# Fitting a nanobody to the loops and strands of YbdF

This site on YbdF, an uncharacterized protein from Escherichia coli O157:H7, poses a mixed chemical problem. A binder must cover aromatic and aliphatic side chains while satisfying the charges and backbone groups around them. Nothing here is measured: every structure and outcome is a computed prediction.

Target: MDKQSLHETAKRLALELPFVELCWPFGPEFDVFKIGGKIFMLSSELRGVPFINLKSDPQKSLLNQQIYPSIKPGYHMNKKHWISVYPGEEISEALLRDLINDSWNLVVDGLAKRDQKRVRPG

Starting nanobody: EVQLLESGGGEVQPGGSLRLSCAASGFTLSDYQMSWYRQAPGKQREWVSVINSEGKIYYAESVKGRFTISRDNAKNTLYLQMSSLRAEDTAVYYCAKLVYPEDDPDDPLSNYWGQGTLVTVKP

The predicted pose of the binder on its target:
Amino acid sequence: MDKQSLHETAKRLALELPFVELCWPFGPEFDVFKIGGKIFMLSSELRGVPFINLKSDPQKSLLNQQIYPSIKPGYHMNKKHWISVYPGEEISEALLRDLINDSWNLVVDGLAKRDQKRVRPG
Amino acid sequence: EVQLLESGGGEVQPGGSLRLSCAASGFTLSDYQMSWYRQAPGKQREWVSVINSEGKIYYAESVKGRFTISRDNAKNTLYLQMSSLRAEDTAVYYCAKLVYPEDDPDDPLSNYWGQGTLVTVKP
């Protein structure tokens, strides 16, 4: 996943998920993606390098950080529960989809049960 | 202790100018994204202008060309120079520091707010 496509690919994948709201509560440099009023993904830059912050299970986060050099502890985030995904050849669209879906599901799992049923109409 | 103290609000005629100040203490202002927001009576708080830690500046469309955000690192102070003021600019103006709450897995990004300063543009 190169520098030019990371944010656009992540945005497309996030918006494929149910009931996702894209908003800009902190100005134009942060695309903020919410489900049930809670953030599950945001995009930002560090010294001109784009990255995506996602919620992640702590054990899965540690494993992914060992496997993928472009996955790091959440930049300016709770580092136990959040990761940052940077551009890198090892970051495939399939991997990014899995990470985004995992974040969406983790945040949904924390919603009230009526809100979980609303957004998972399965 | 982080503190943000806004000042410079007041009453002004349409077309007039004001400069708002936000004196920061407890942190180095230039290390963070700093913003001006405003809240008119009965309306939601909205962002007005942003200066990030790298010095990039953004404005809401409604204030472009009329408002200028700046900072003075020696005084650790953020400014909003307002010109060509209109009745719809009447609001309480807030300085904000963008923060990343490290102990909260559910709220990864928020603003630390000042108390605000009132700007009234008279008819």
């Amino acid at each position: 996943m190169d520098k030019q496509s990371l944010h656009e690919t992540a945005k497309r994948l996030a918006l494929e998920l149910p009931f996702v709201e894209l908003c800009w509560p902190f100005g134009p440099e942060f695309d903020v993606f919410k489900i049930g009023g809670k953030i599950f993904m945001l995009s930002s830059e560090l010294r001109g390098v784009p990255f995506i912050n996602l919620k992640s299970d702590p054990q899965k986060s540690l494993l992914n950080q060992q496997i993928y050099p472009s996955i790091k502890p959440g930049y300016h985030m709770n580092k136990k529960h959040w990761i940052s995904v940077y551009p890198g050849e090892e970051i495939s669209e399939a991997l990014l989809r899995d990470l985004i879906n995992d974040s969406w599901n983790l945040v949904v799992d924390g919603l009230a049960k009526r809100d979980q049923k609303r957004v998972r109409p399965g | 202790e982080v503190q943000l103290l806004e000042s410079g609000g007041g009453e002004v005629q349409p077309g007039g100018s004001l400069r708002l100040s936000c004196a920061a203490s407890g942190f180095t202002l230039s290390d963070y994204q700093m913003s001006w927001y405003r809240q008119a009576p009965g309306k939601q708080r909205e962002w007005v202008s942003v200066i990030n830690s790298e010095g990039k500046i953004y404005y809401a469309e409604s204030v472009k060309g009329r408002f200028t955000i700046s900072r003075d690192n020696a005084k650790n102070t953020l400014y909003l120079q307002m010109s060509s003021l209109r009745a719809e600019d009447t609001a309480v103006y807030y300085c904000a520091k963008l923060v990343y709450p490290e102990d909260d897995p559910d709220d990864p990004l928020s603003n630390y707010w000042g108390q605000g300063t009132l700007v009234t543009v008279k008819p």

Numbering is sequential along each chain. The nanobody's framework and first two binding loops, CDR1 and CDR2, meet target residues P25 to E29. Its third loop, CDR3, covers a hydrophobic patch that includes target F26, I39, L42, M77 and W82.

## CDR3 on the hydrophobic patch

The mutant P108F/L109W is predicted to improve binding. Binder F108 keeps proline's contacts with target I39, M77 and W82 and adds L42. W109 retains leucine's partners, target F26 and L42, reaches F30 and H76, and hydrogen-bonds to the H76 backbone. Larger rings plausibly cover more of the patch, and tryptophan offers a donor that leucine lacks. Both changes are carried forward.

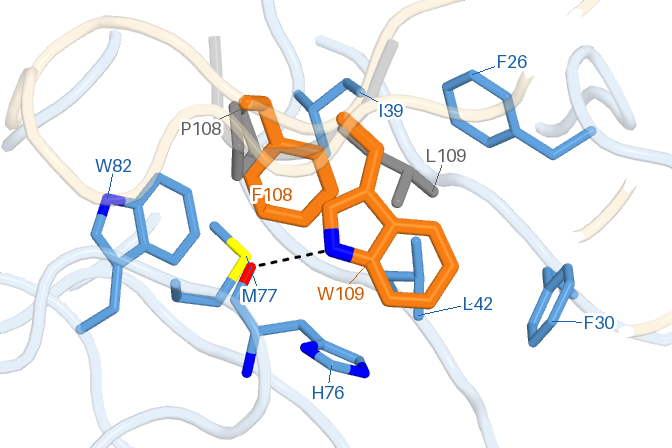
P108F/L109W near target F26, I39, L42, H76 and W82, with old side chains gray, new ones orange and target residues blue. Here and below, any dashes link polar atoms that lie close in one sampled model; some don't hold up in repeat predictions, and the text doesn't count them.

With D106Y/F108I, computed binding goes down. Binder D106 forms a salt bridge with target K55, which the neutral tyrosine only grazes. Isoleucine at 108 keeps target I39, M77 and W82 but loses L42. Either the missing charge or the reduced packing could be responsible.

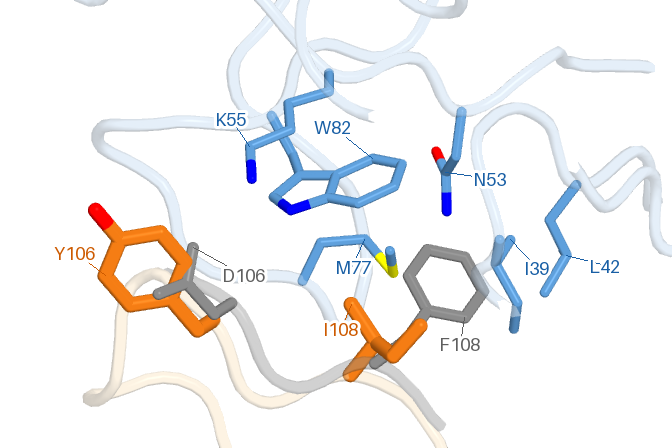
D106Y/F108I beside target I39, L42, K55, M77 and W82.

## CDR2 and the middle of CDR3

Y58K/P105Y scores below the best design so far. Binder Y58 rests against target P28 and E29 and hydrogen-bonds to E29, whereas lysine hardly reaches that glutamate despite its opposite charge. Tyrosine at 105 gives up proline's contact with target H81 and the backbone hydrogen bond to W82. A new salt bridge from binder E54 to target R47 apparently cannot offset these losses.

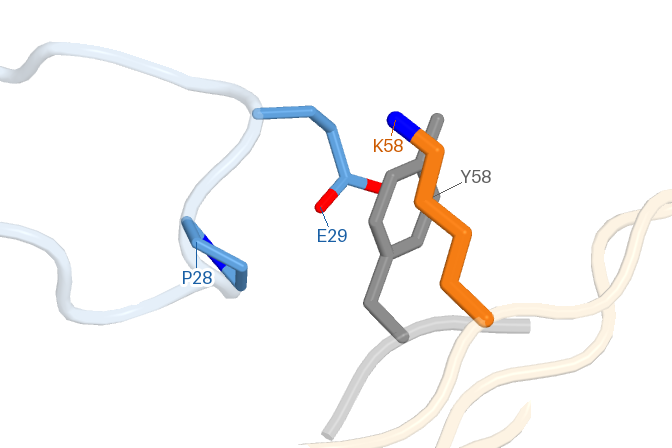
Y58K next to target P28 and E29.

Predicted affinity is far lower for D104S/W109L. Leucine still touches target F26, F30 and L42, but tryptophan's packing and hydrogen bond at H76 disappear. Serine loses aspartate's faint contact with target N78, and binder E102 lets go of target H76, M77 and N78. This suggests a general loosening along that target loop.

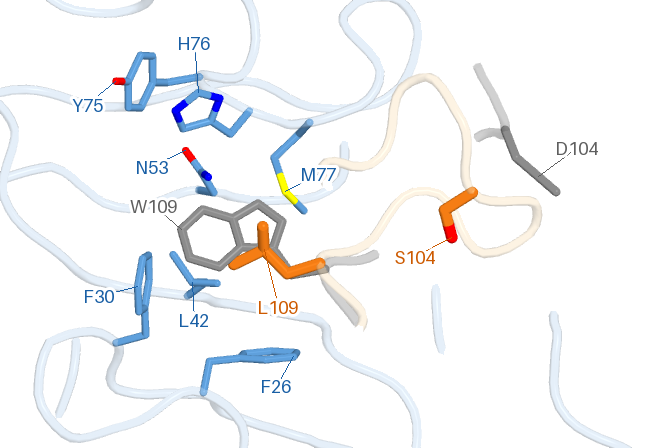
D104S/W109L with target F26, F30, L42, H76 and M77.

D104S/F108P/W109L scores about level with the best design so far, which stays in place. The smaller residues at 108 and 109 give up contacts with target L42 and H76 respectively. However, binder E102 keeps its grip, and binder L98 and N111 regain target F30 and F26.

Only F108P separates this mutant from the previous one, so proline suits position 108 much better than phenylalanine when S104 and L109 are present. The neighbors at 108 and 109 probably need to be chosen as a pair.

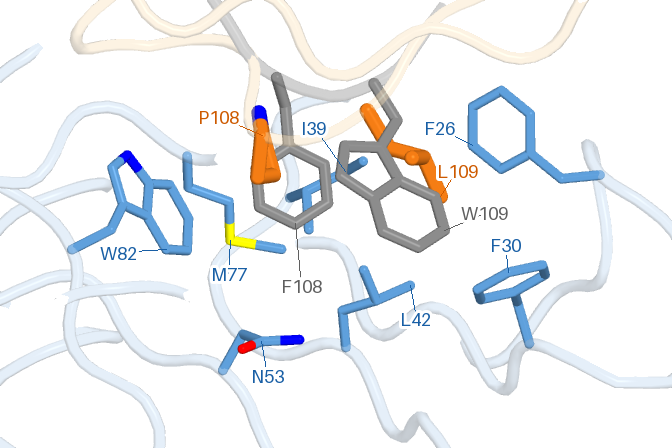
F108P/W109L among target F26, F30, I39, L42, M77 and W82.

## CDR3 along target H76 to W82

P101G/E102R/P105D is predicted to impair binding. Binder E102 lies against target H76 and M77, with hydrogen bonds to H76 and N78, while arginine merely brushes N78. Aspartate at 105 trades target H81 and W82 for a salt bridge with K38. Position 101 has no lasting contact either way, but removing two prolines may also make the loop too flexible.

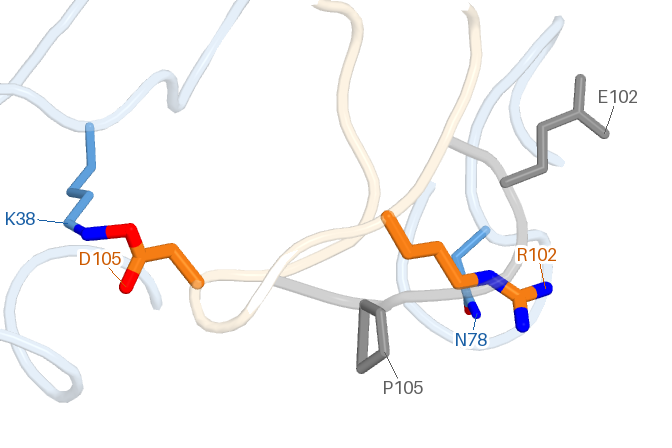
E102R/P105D near target K38 and N78, with the old binder overlaid on the new pose.

Computed binding drops sharply for N52H/E102W/W109M. The replaced residues all make hydrogen bonds: binder N52 to target E29, E102 to target H76 and N78, and W109 to the target H76 backbone. The mutant cannot be placed reliably on the target, so its contacts are unknown and no single change can be blamed.

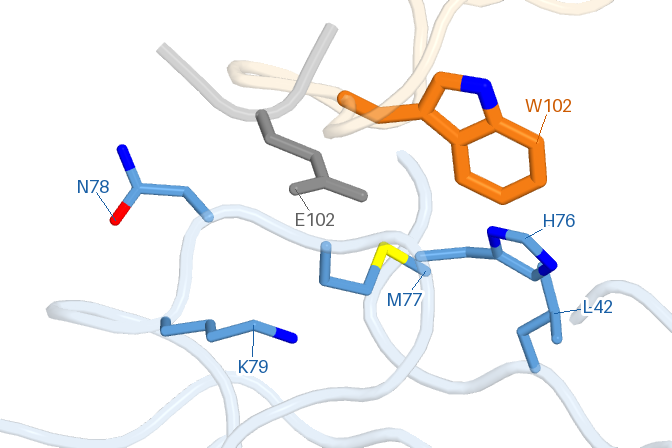
E102W with target L42, H76, M77, N78 and K79.

P105S/F108P leaves predicted affinity about unchanged and is not kept. Serine loses proline's contacts with target H81 and W82, position 108 loses target L42, and binder E102 sheds contacts with target H76 to N78. In exchange, binder Y100 and D104 hydrogen-bond to target H76 and H81 respectively. The loop seems able to compensate through other polar contacts.

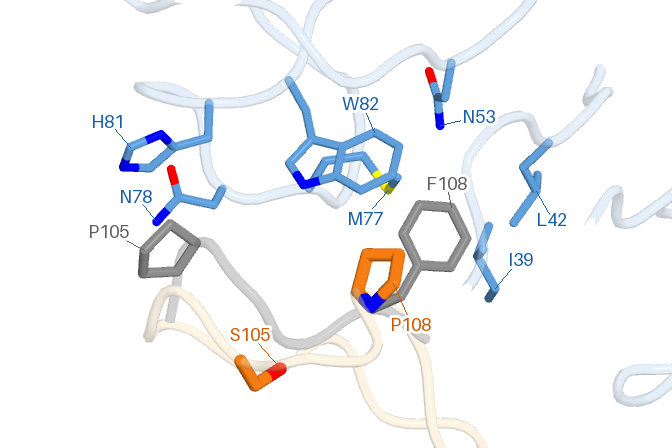
P105S/F108P beside target I39, L42, M77, H81 and W82.

For F108I/W109Y, predicted affinity is lower. Tyrosine keeps tryptophan's packing partners, adds target M77 and hydrogen-bonds to the backbone of target Y75 instead of H76. Isoleucine loses target L42 and M77, and binder E102 no longer rests on H76 and M77. Both mutants containing I108 fall behind, hinting that its branched shape fits poorly, though neither isolates it.

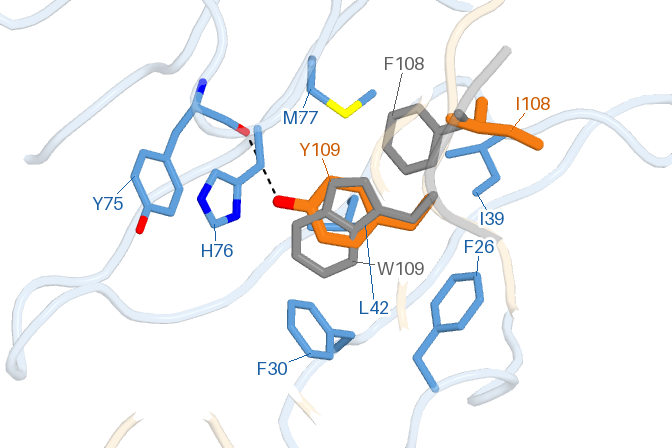
F108I/W109Y among target F26, I39, L42, Y75, H76 and M77.

P101N/F108P/W109L scores above the best design so far and replaces it. Restoring P108 and L109 sacrifices the rings' extra contacts with target L42 and H76. Meanwhile, binder L98, P105 and N111 pick up target F30, N78 and F26 respectively.

This design differs from the start only by P101N, so that change earns the credit for the predicted gain over the start. Neither proline nor asparagine at 101 holds a steady target contact. The effect may be indirect, with a less constrained backbone letting CDR3 settle better.

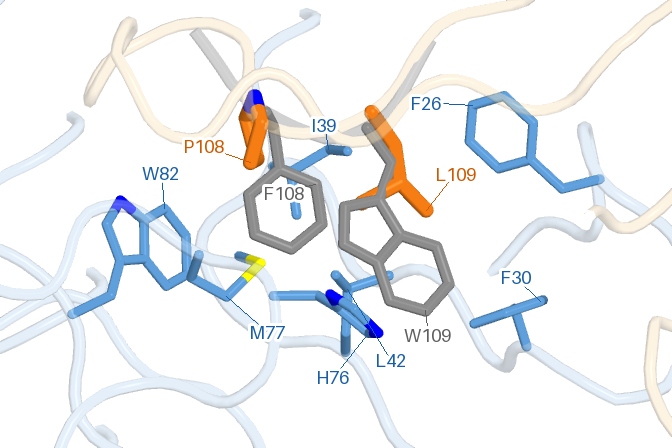
F108P/W109L against target F26, F30, I39, L42, H76 and W82.

## The flanks of CDR3 and the edge of CDR2

N101P/D103E/N111L is predicted to impair binding severely. Direct contacts hardly differ: position 101 has no steady partner, 103 still skims target N78, and 111 still lies against target F26. Elsewhere, binder E102 loses its packing with target H76 and M77, and P105 loses target N78. That fits an indirect cost of restoring P101, although the other changes may contribute.

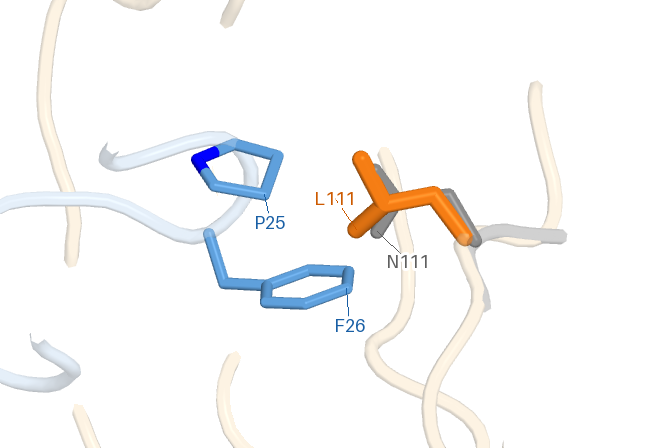
N111L beside target P25 and F26.

Computed binding goes down with E54Y/D103Y/D106Q. Glutamine replaces the salt bridge between binder D106 and target K55 with glancing contacts, and position 103 stays marginal. Binder position 54 swaps a faint contact with target R47 for a hydrogen bond to E29, while binder Y58 loses E29. The tyrosines may compete for that carboxylate, and removing the charge at 106 again accompanies a decline.

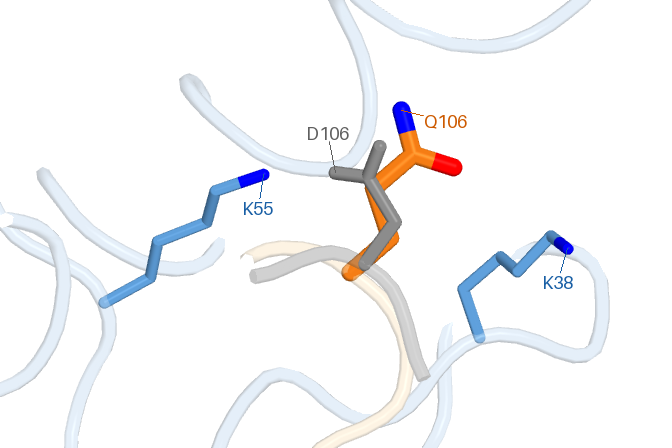
D106Q near target K38 and K55.

E54R/S110T scores below the best design so far. Like glutamate, arginine only skirts target R47, now brushing E45 and L46 too. Threonine keeps serine's slight contact with target F26. Binder L109 loses target F30, perhaps because the added methyl group next door shifts it.

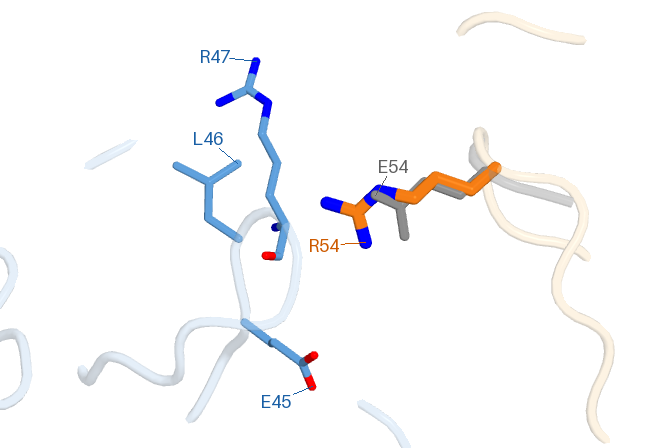
E54R alongside target E45, L46 and R47.

With E54R/N111L, predicted affinity is higher, and both changes are kept. Leucine, like asparagine, lies against target F26, and its nonpolar surface may suit the ring better. Position 54 exchanges a faint contact with target R47 for faint ones with E29 and E45, where a positive charge could help. Binder D107 also gains a salt bridge with target K38. Each change appears in a losing mutant as well, so neither can be credited alone.

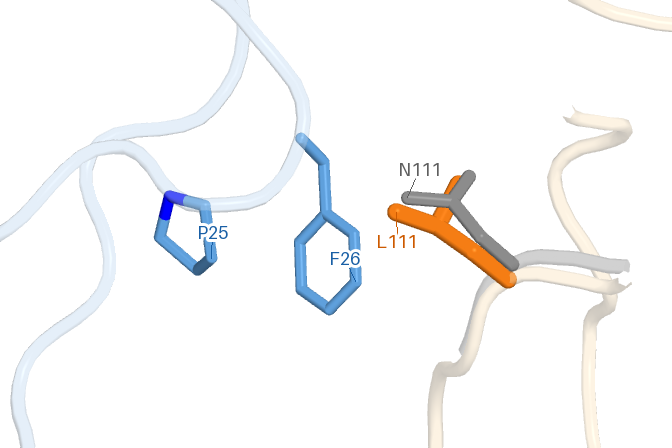
N111L next to target P25 and F26.

## The whole interface

The best design overall is E54R/P101N/N111L. Its computed binding is far better than that of the start, and its interface is predicted with moderate confidence.

Final nanobody: EVQLLESGGGEVQPGGSLRLSCAASGFTLSDYQMSWYRQAPGKQREWVSVINSRGKIYYAESVKGRFTISRDNAKNTLYLQMSSLRAEDTAVYYCAKLVYNEDDPDDPLSLYWGQGTLVTVKP

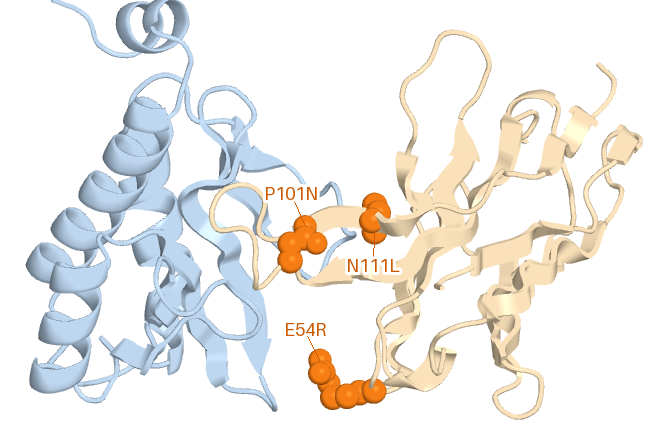
The final complex, with the target pale blue, the binder pale orange and the side chains changed by E54R/P101N/N111L as orange spheres.

The predictions favor a binder that holds both target loops and covers the patch between them. On one side, binder Q33 and Y37 hydrogen-bond to the target backbone, W47 covers target G27 and P28, and N52 and Y58 offer donors to target E29. On the other, binder Y100, E102 and P105 follow target H76 to W82, apparently helped by asparagine in place of proline at 101.

In the center, the predictions favor nonpolar side chains: binder leucines at 98, 109 and 111 around target F26, and P108 against target I39, M77 and W82. The aromatic pair F108 and W109 is a workable alternative. Acidic binder residues at 106 and 107 match target K55 and K38.

The predictions disfavor mutants that neutralize binder D106, replace Y58 with lysine, put bulky residues at 102 or place isoleucine at 108, though each of these is seen only alongside other changes.